The target is a BldC family transcriptional regulator from Micrococcales, possibly a single domain of it.

Target sequence: MPQTPHPQLLTSGEVAEIFRVNPRTVRRWAEAGTLSSIRTVGGHFRYDRLEVENLLEGGREEQDPGA

Starting nanobody (VHH), numbered sequentially along the chain: EVQLLESGGGLVQAGDSLRLSCAASGRYFEVYPMGWFRQAPGKEREFVAAIDPDGVNTYYADSVKGRFTISRDNAKNTVYLQMNSLKPEDTAIYYCAAGRPAVGPSYFREKYVRYWGQGTQVTVSS

Here is the predicted structure of the unmutated complex.
Amino acid sequence: MPQTPHPQLLTSGEVAEIFRVNPRTVRRWAEAGTLSSIRTVGGHFRYDRLEVENLLEGGREEQDPGA
Amino acid sequence: EVQLLESGGGLVQAGDSLRLSCAASGRYFEVYPMGWFRQAPGKEREFVAAIDPDGVNTYYADSVKGRFTISRDNAKNTVYLQMNSLKPEDTAIYYCAAGRPAVGPSYFREKYVRYWGQGTQVTVSS
Repeated sequence: MPQTPHPQLLTSGEVAEIFRVNPRTVRRWAEAGTLSSIRTVGGHFRYDRLEVENLLEGGREEQDPGA
Repeated sequence: EVQLLESGGGLVQAGDSLRLSCAASGRYFEVYPMGWFRQAPGKEREFVAAIDPDGVNTYYADSVKGRFTISRDNAKNTVYLQMNSLKPEDTAIYYCAAGRPAVGPSYFREKYVRYWGQGTQVTVSS
């Protein structure tokens, strides 16, 4: 099967660089279901770029916690 | 979306210890750096402590170093603040906070907080 990069899919290493964590941590998130992922035939995880971008850029307006 | 609820506050005497807990809900708890802030009467809210998603790197305000310890249990979606050798100046409402992903503990400022808890009162009498 030709390997065409999916612009919507990231590797564990790419996610780890974005979140500034170890790739092992990202794989643990995938195994726990914290991040959505699929596995390749070789057993490597792939991650949804939109989900990752929403976690980084998405946010709710800051809630005033009772000042 | 993450909801945060603090517990464990109360009235204690100087020199006592307290342990605060922050129960988190939400799928993405493990990806957030977490921290504690506090606000004393008549003062601005100030940073206390922060911890990265792995629980490995931590950072503390100078006023609490050596007395307070932040930790997290990702399996229980919980963050803790162990407060030892409490002083009257530690009296404040303590807030649990979830920050923007990728923000390191030493850069965990109020402007990077995405979700706040409701706060729990800690009062230290002399």

All structures and binding effects described here are computed, and none has been measured.

The first mutant carries A102G in the binder's CDR3, where Ala102 rests against the target's Phe19 and Arg20. Relative to the starting design, the initial baseline, the replacement is predicted to be harmless but brings no gain. Gly102 only grazes target Ile18, Phe19 and Arg20, while the binder's Val31 picks up a contact with target Leu55. The alanine methyl group appears dispensable, and the baseline stays as it is.

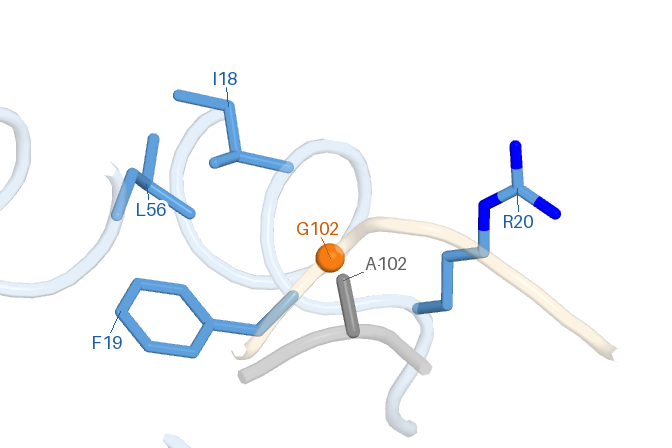
A102G beside target Ile18, Phe19, Arg20 and Leu56, with the old side chain in gray, the new one in orange and target residues in blue. Throughout, dashed lines are the polar contacts of just the one model drawn; the text goes by what most predictions agree on, which may be fewer bonds.

In CDR2, D54F replaces an aspartate that packs against and hydrogen-bonds to target Thr25 and forms a salt bridge with target Arg28. This is predicted to be very harmful, and no reliable binding pose emerges. Phenylalanine can make neither polar interaction, and its ring may be too bulky for the site. Asp54 is retained.

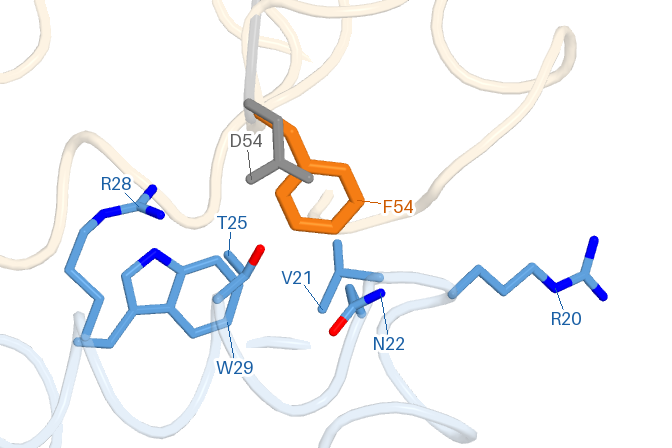
D54F laid onto the baseline pose, near target Arg20, Val21, Asn22, Thr25, Arg28 and Trp29.

The next mutant combines D54E, G104R and R114H. Asp54 has the contacts just described, and Gly104 in CDR3 has no consistent partner. Arg114, in the same loop, hydrogen-bonds to the backbone of target Leu55 and Leu56 and lies against Gly59. The combination is predicted to be helpful and becomes the baseline. Glu54 gives up the salt bridge but keeps its hold on target Thr25, adding packing against Val21 and a hydrogen bond to the Asn22 backbone. His114 lies against target Gly58 and Gly59 and bonds to the Gly58 backbone. Arg104 approaches target Arg20, a pairing of like charges that would ordinarily be unfavorable. The longer reach of glutamate is a plausible source of the gain, but the three effects cannot be separated.

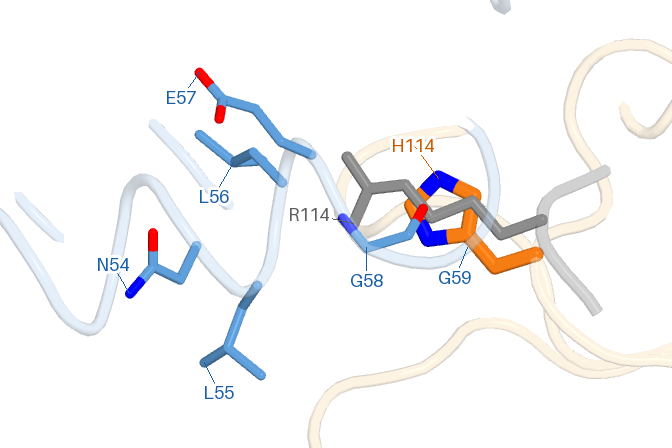
R114H beside target Asn54, Leu55, Leu56, Glu57, Gly58 and Gly59.

E30R and P101W are then introduced together. Glu30 in CDR1 touches target Trp29 and hydrogen-bonds to Thr34, while Pro101 in CDR3 sits on a hydrophobic patch formed by target Phe19, Leu55 and Leu56. The pair is predicted to be strongly harmful, leaving no credible pose, and is dropped. Tryptophan may overfill the space occupied by the compact proline, and arginine at position 30 would bring a positive charge near target Arg28. Either could be responsible.

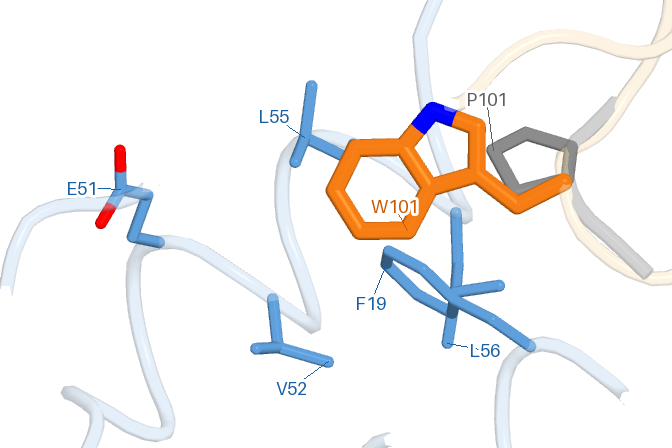
P101W superimposed on the baseline pose, with target Phe19, Glu51, Val52, Leu55 and Leu56.

V31I adds one methylene group to a CDR1 valine that nestles among target Phe19, Trp29 and Leu55. The replacement is predicted to be severely harmful, and the binder can no longer be placed with confidence. Since both side chains are hydrophobic and branched at the beta carbon, size is the likely difficulty: valine may already fill the available room. Val31 stays.

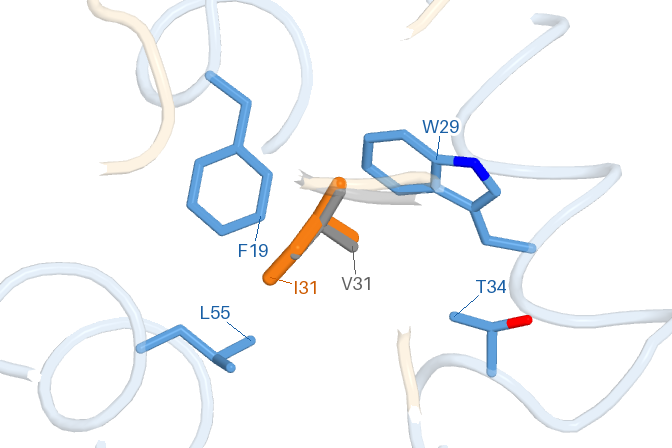
V31I laid onto the baseline pose, among target Phe19, Trp29, Thr34 and Leu55.

A102G now returns on the baseline containing Glu54, Arg104 and His114, in which Ala102 still rests on target Phe19 and Arg20. Here it is predicted to be helpful, and the mutant takes over as the baseline. Gly102 forms a backbone hydrogen bond with target Arg20, although the binder's Tyr28 loses its packing against target Thr34. Glycine may let the loop adopt the geometry this bond requires. The same replacement yielded neither the bond nor a gain in the starting design, so its value seems to depend on the other residues present, perhaps the nearby Arg104.

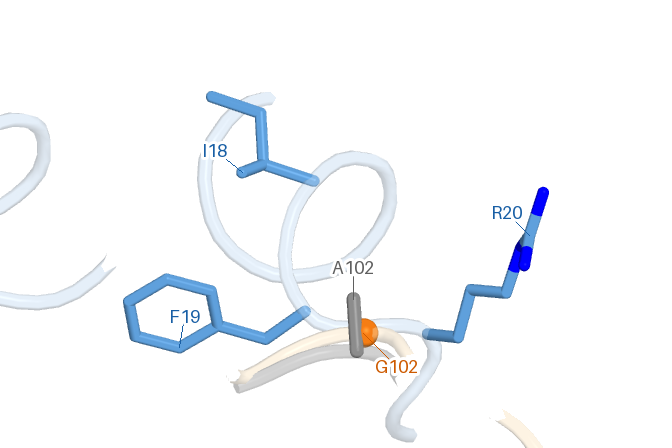
A102G next to target Ile18, Phe19 and Arg20.

R100K exchanges one positive residue for another in CDR3, where Arg100 lies against target Leu56 and hydrogen-bonds to its backbone. The effect is predicted to be harmless, without benefit. Lys100 preserves the packing but loses the hydrogen bond, which suggests that a long, flexible, charged side chain suffices without that particular bond. The baseline keeps arginine.

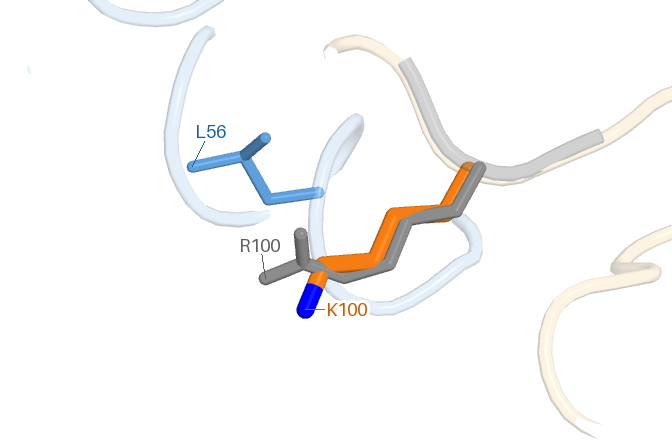
R100K alongside target Leu56.

At the end of CDR3, Y115W enlarges a tyrosine that touches target Gly58 and hydrogen-bonds to the backbone of Gly59. This too is predicted to be harmless, leaving the design about where it was. Trp115 merely brushes target Gly58 and Arg60, so the tyrosine's contacts with this glycine-rich loop probably contribute little. The replacement is not adopted.

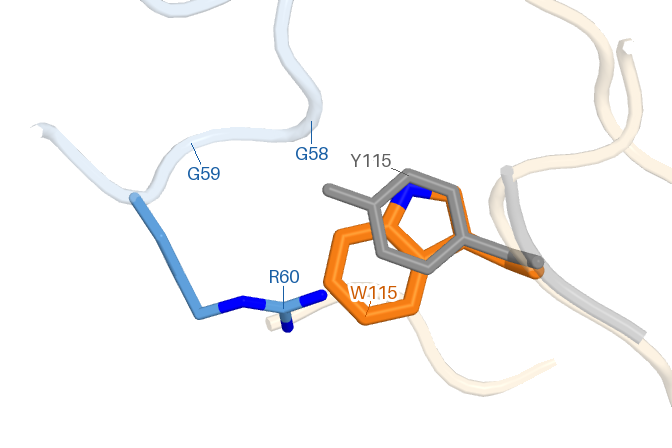
Y115W near target Gly58, Gly59 and Arg60.

Another mutant pairs R27V with Y115T. Arg27 in CDR1 hydrogen-bonds to the backbone of target Gly33 and Thr34 and to Ser36, and forms a salt bridge with Glu51; Tyr115 again contacts target Gly58 and Gly59. Together the replacements are predicted to be very harmful, and both are discarded. The binder shifts on the target, Val27 scarcely reaches target Thr34, Thr115 has no lasting contact, and His114 loses its packing against target Gly58. Valine cannot reproduce the arginine's polar network, and Y115W has shown that the tyrosine's hydrogen bond can be spared. R27V is therefore the likelier cause, though it is not tested alone.

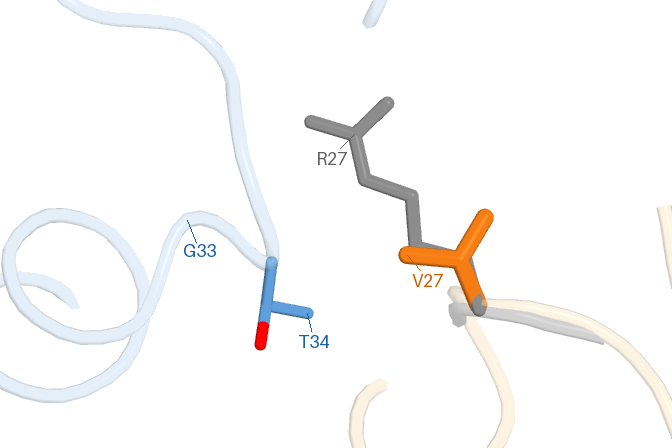
R27V with target Gly33 and Thr34, the earlier binder being laid onto the new pose.

E30D, V31I and H114R are next made at once. Glu30 contacts target Trp29 and Thr34, Val31 sits among target Phe19, Trp29 and Leu55, and His114 packs against target Glu57 and Gly58 while bonding to the Gly58 backbone. The prediction is strongly harmful, with no dependable pose, and the baseline stands. V31I alone had the same effect on an earlier baseline and could account for the result. Little can thus be inferred about shortening the acidic side chain at position 30 or restoring arginine at 114.

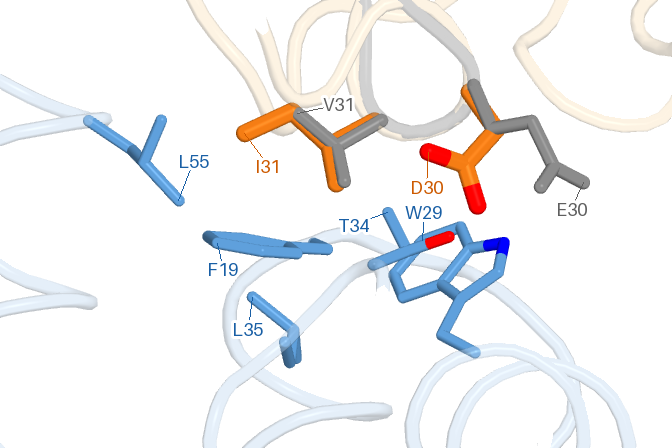
V31I and E30D superimposed on the baseline pose, with target Phe19, Trp29, Thr34, Leu35 and Leu55.

Y28F removes the hydroxyl from a CDR1 tyrosine that hydrogen-bonds to target Glu51 and packs against both Glu51 and Leu55. The replacement is predicted to be harmless, though no improvement. Phe28 keeps the packing and also touches target Leu35, while the binder's Glu30 loses its hydrogen bond to target Thr34. The ring seems to matter more than the hydroxyl, or else the added packing offsets the lost bonds. Tyr28 remains in the baseline.

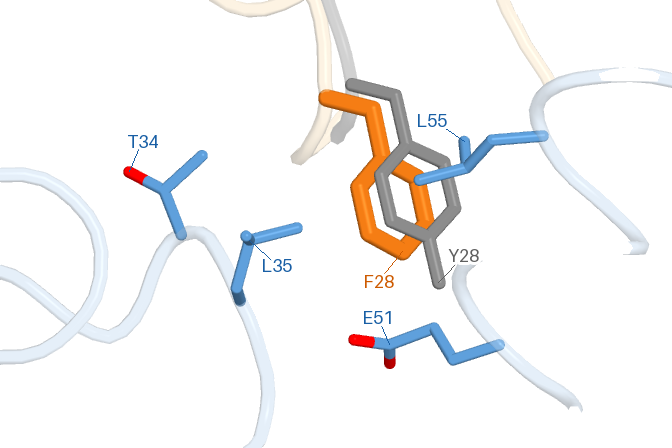
Y28F among target Thr34, Leu35, Glu51 and Leu55.

R100F puts an aromatic ring in place of the arginine that lies along target Leu56 and bonds to its backbone. It is predicted to be severely harmful, gives no trustworthy pose, and is set aside. Loss of the hydrogen bond is an unlikely explanation, because lysine loses it too without penalty. More probably the site needs the positive charge or the slender, flexible shape that arginine and lysine share.

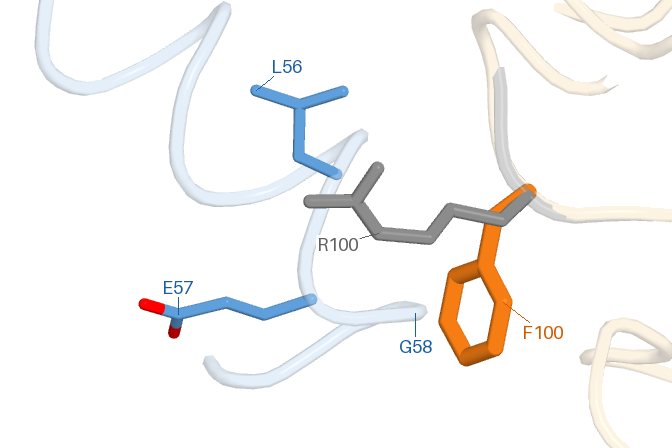
R100F laid onto the baseline pose, beside target Leu56, Glu57 and Gly58.

P53D introduces a charge at a CDR2 proline that packs against target Val21. This replacement is predicted to be very harmful. Asp53 makes only glancing contact with target Thr25 and Trp29. The binder's Glu54 loses both its packing on target Val21 and its bond to the Asn22 backbone, and Val31 comes away from target Phe19; new packing between Glu30 and target Thr34 does not compensate. Proline probably supplies a nonpolar contact while also shaping the loop that presents Glu54, and it is kept.

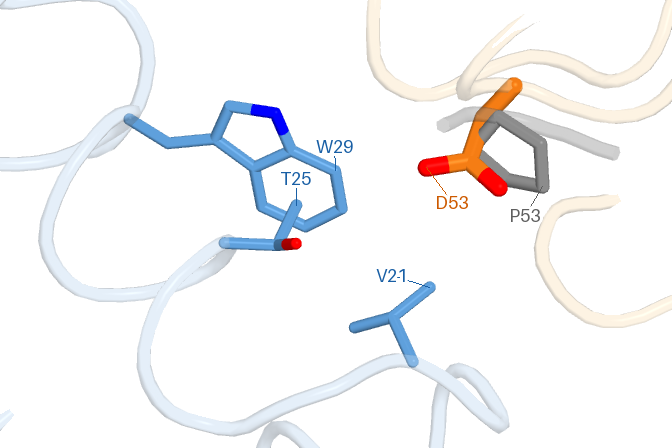
P53D near target Val21, Thr25 and Trp29.

D52N converts the preceding CDR2 aspartate, which has no steady contact with the target, into its neutral amide. The change is predicted to be strongly harmful, with no convincing pose, and is not carried forward. Interface contacts do not explain this result. Asp52 may stabilize the conformation of CDR2 from within the binder.

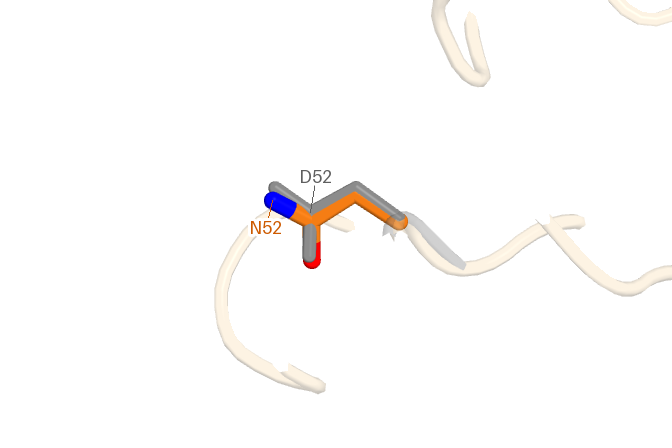
D52N superimposed on the baseline pose, with no target residue close enough to be drawn.

P53L and P101F replace two prolines, the first resting on target Val21 and the second on target Phe19, Leu55 and Leu56. The double mutant is predicted to be very harmful and lacks a reliable pose, so both prolines stay. The new side chains are nonpolar like their intended surroundings, but they are larger and release proline's restraint on the backbone. Crowding or loosened loops could explain the result, and the share of each replacement is unknown.

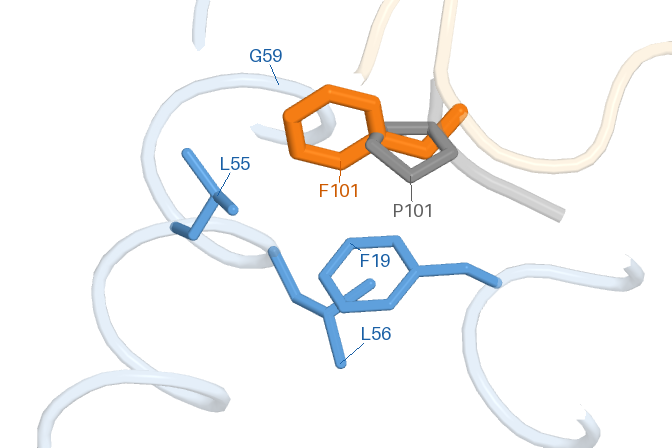
P101F with target Phe19, Leu55, Leu56 and Gly59.

E30P is combined with Y107S. Glu30 packs against target Trp29 and hydrogen-bonds to Thr34, whereas Tyr107 in CDR3 has no stable contact with the target. This mutant is predicted to be helpful and becomes the baseline. Pro30 packs against target Thr34, and Ser107, like the tyrosine, makes no consistent contact. Proline may stiffen CDR1 in a shape that suits the neighboring Arg27, Tyr28 and Val31, but an indirect contribution from Ser107 cannot be excluded.

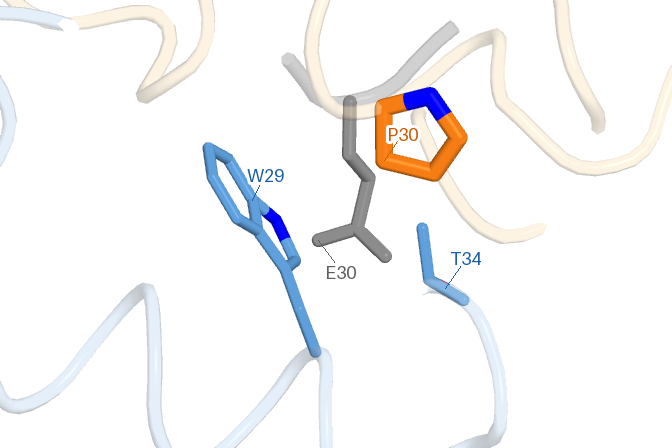
E30P beside target Trp29 and Thr34.

This mutant is the best design overall. It carries E30P, D54E, A102G, G104R, Y107S and R114H, is predicted to bind far better than the starting nanobody, and has a confidently modelled interface.

Final sequence: EVQLLESGGGLVQAGDSLRLSCAASGRYFPVYPMGWFRQAPGKEREFVAAIDPEGVNTYYADSVKGRFTISRDNAKNTVYLQMNSLKPEDTAIYYCAAGRPGVRPSSFREKYVHYWGQGTQVTVSS

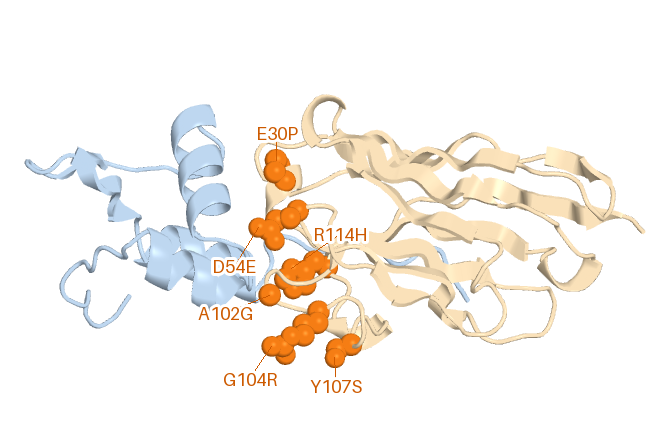
The whole final complex, with the target in pale blue, the binder in pale orange and the side chains that differ from the start as orange spheres.

For this target, the predictions favor compact nonpolar side chains flanked by polar anchors. The binder's Val31 and Pro101 cover the patch around target Phe19, Trp29 and Leu55, Pro53 meets target Val21, and either tyrosine or phenylalanine at position 28 lies against target Glu51 and Leu55. The likely anchors are Arg27, engaging target Gly33, Thr34, Ser36 and Glu51, and an acidic residue at 54, with glutamate reaching target Asn22 as well as Thr25. Position 100 suits arginine or lysine against target Leu56, and glycine at 102 can bond to target Arg20 in the right background. Pro30, Arg104, Ser107 and His114 are supported only as members of combinations, and position 115 accepts tyrosine or tryptophan.

The predictions argue against enlarging Val31 even slightly, placing phenylalanine at 54 or 100, putting aspartate at 53, or replacing Asp52 with asparagine. Less certainly, because these replacements come with others, they also disfavor bulky residues at 53 and 101 and the loss of Arg27.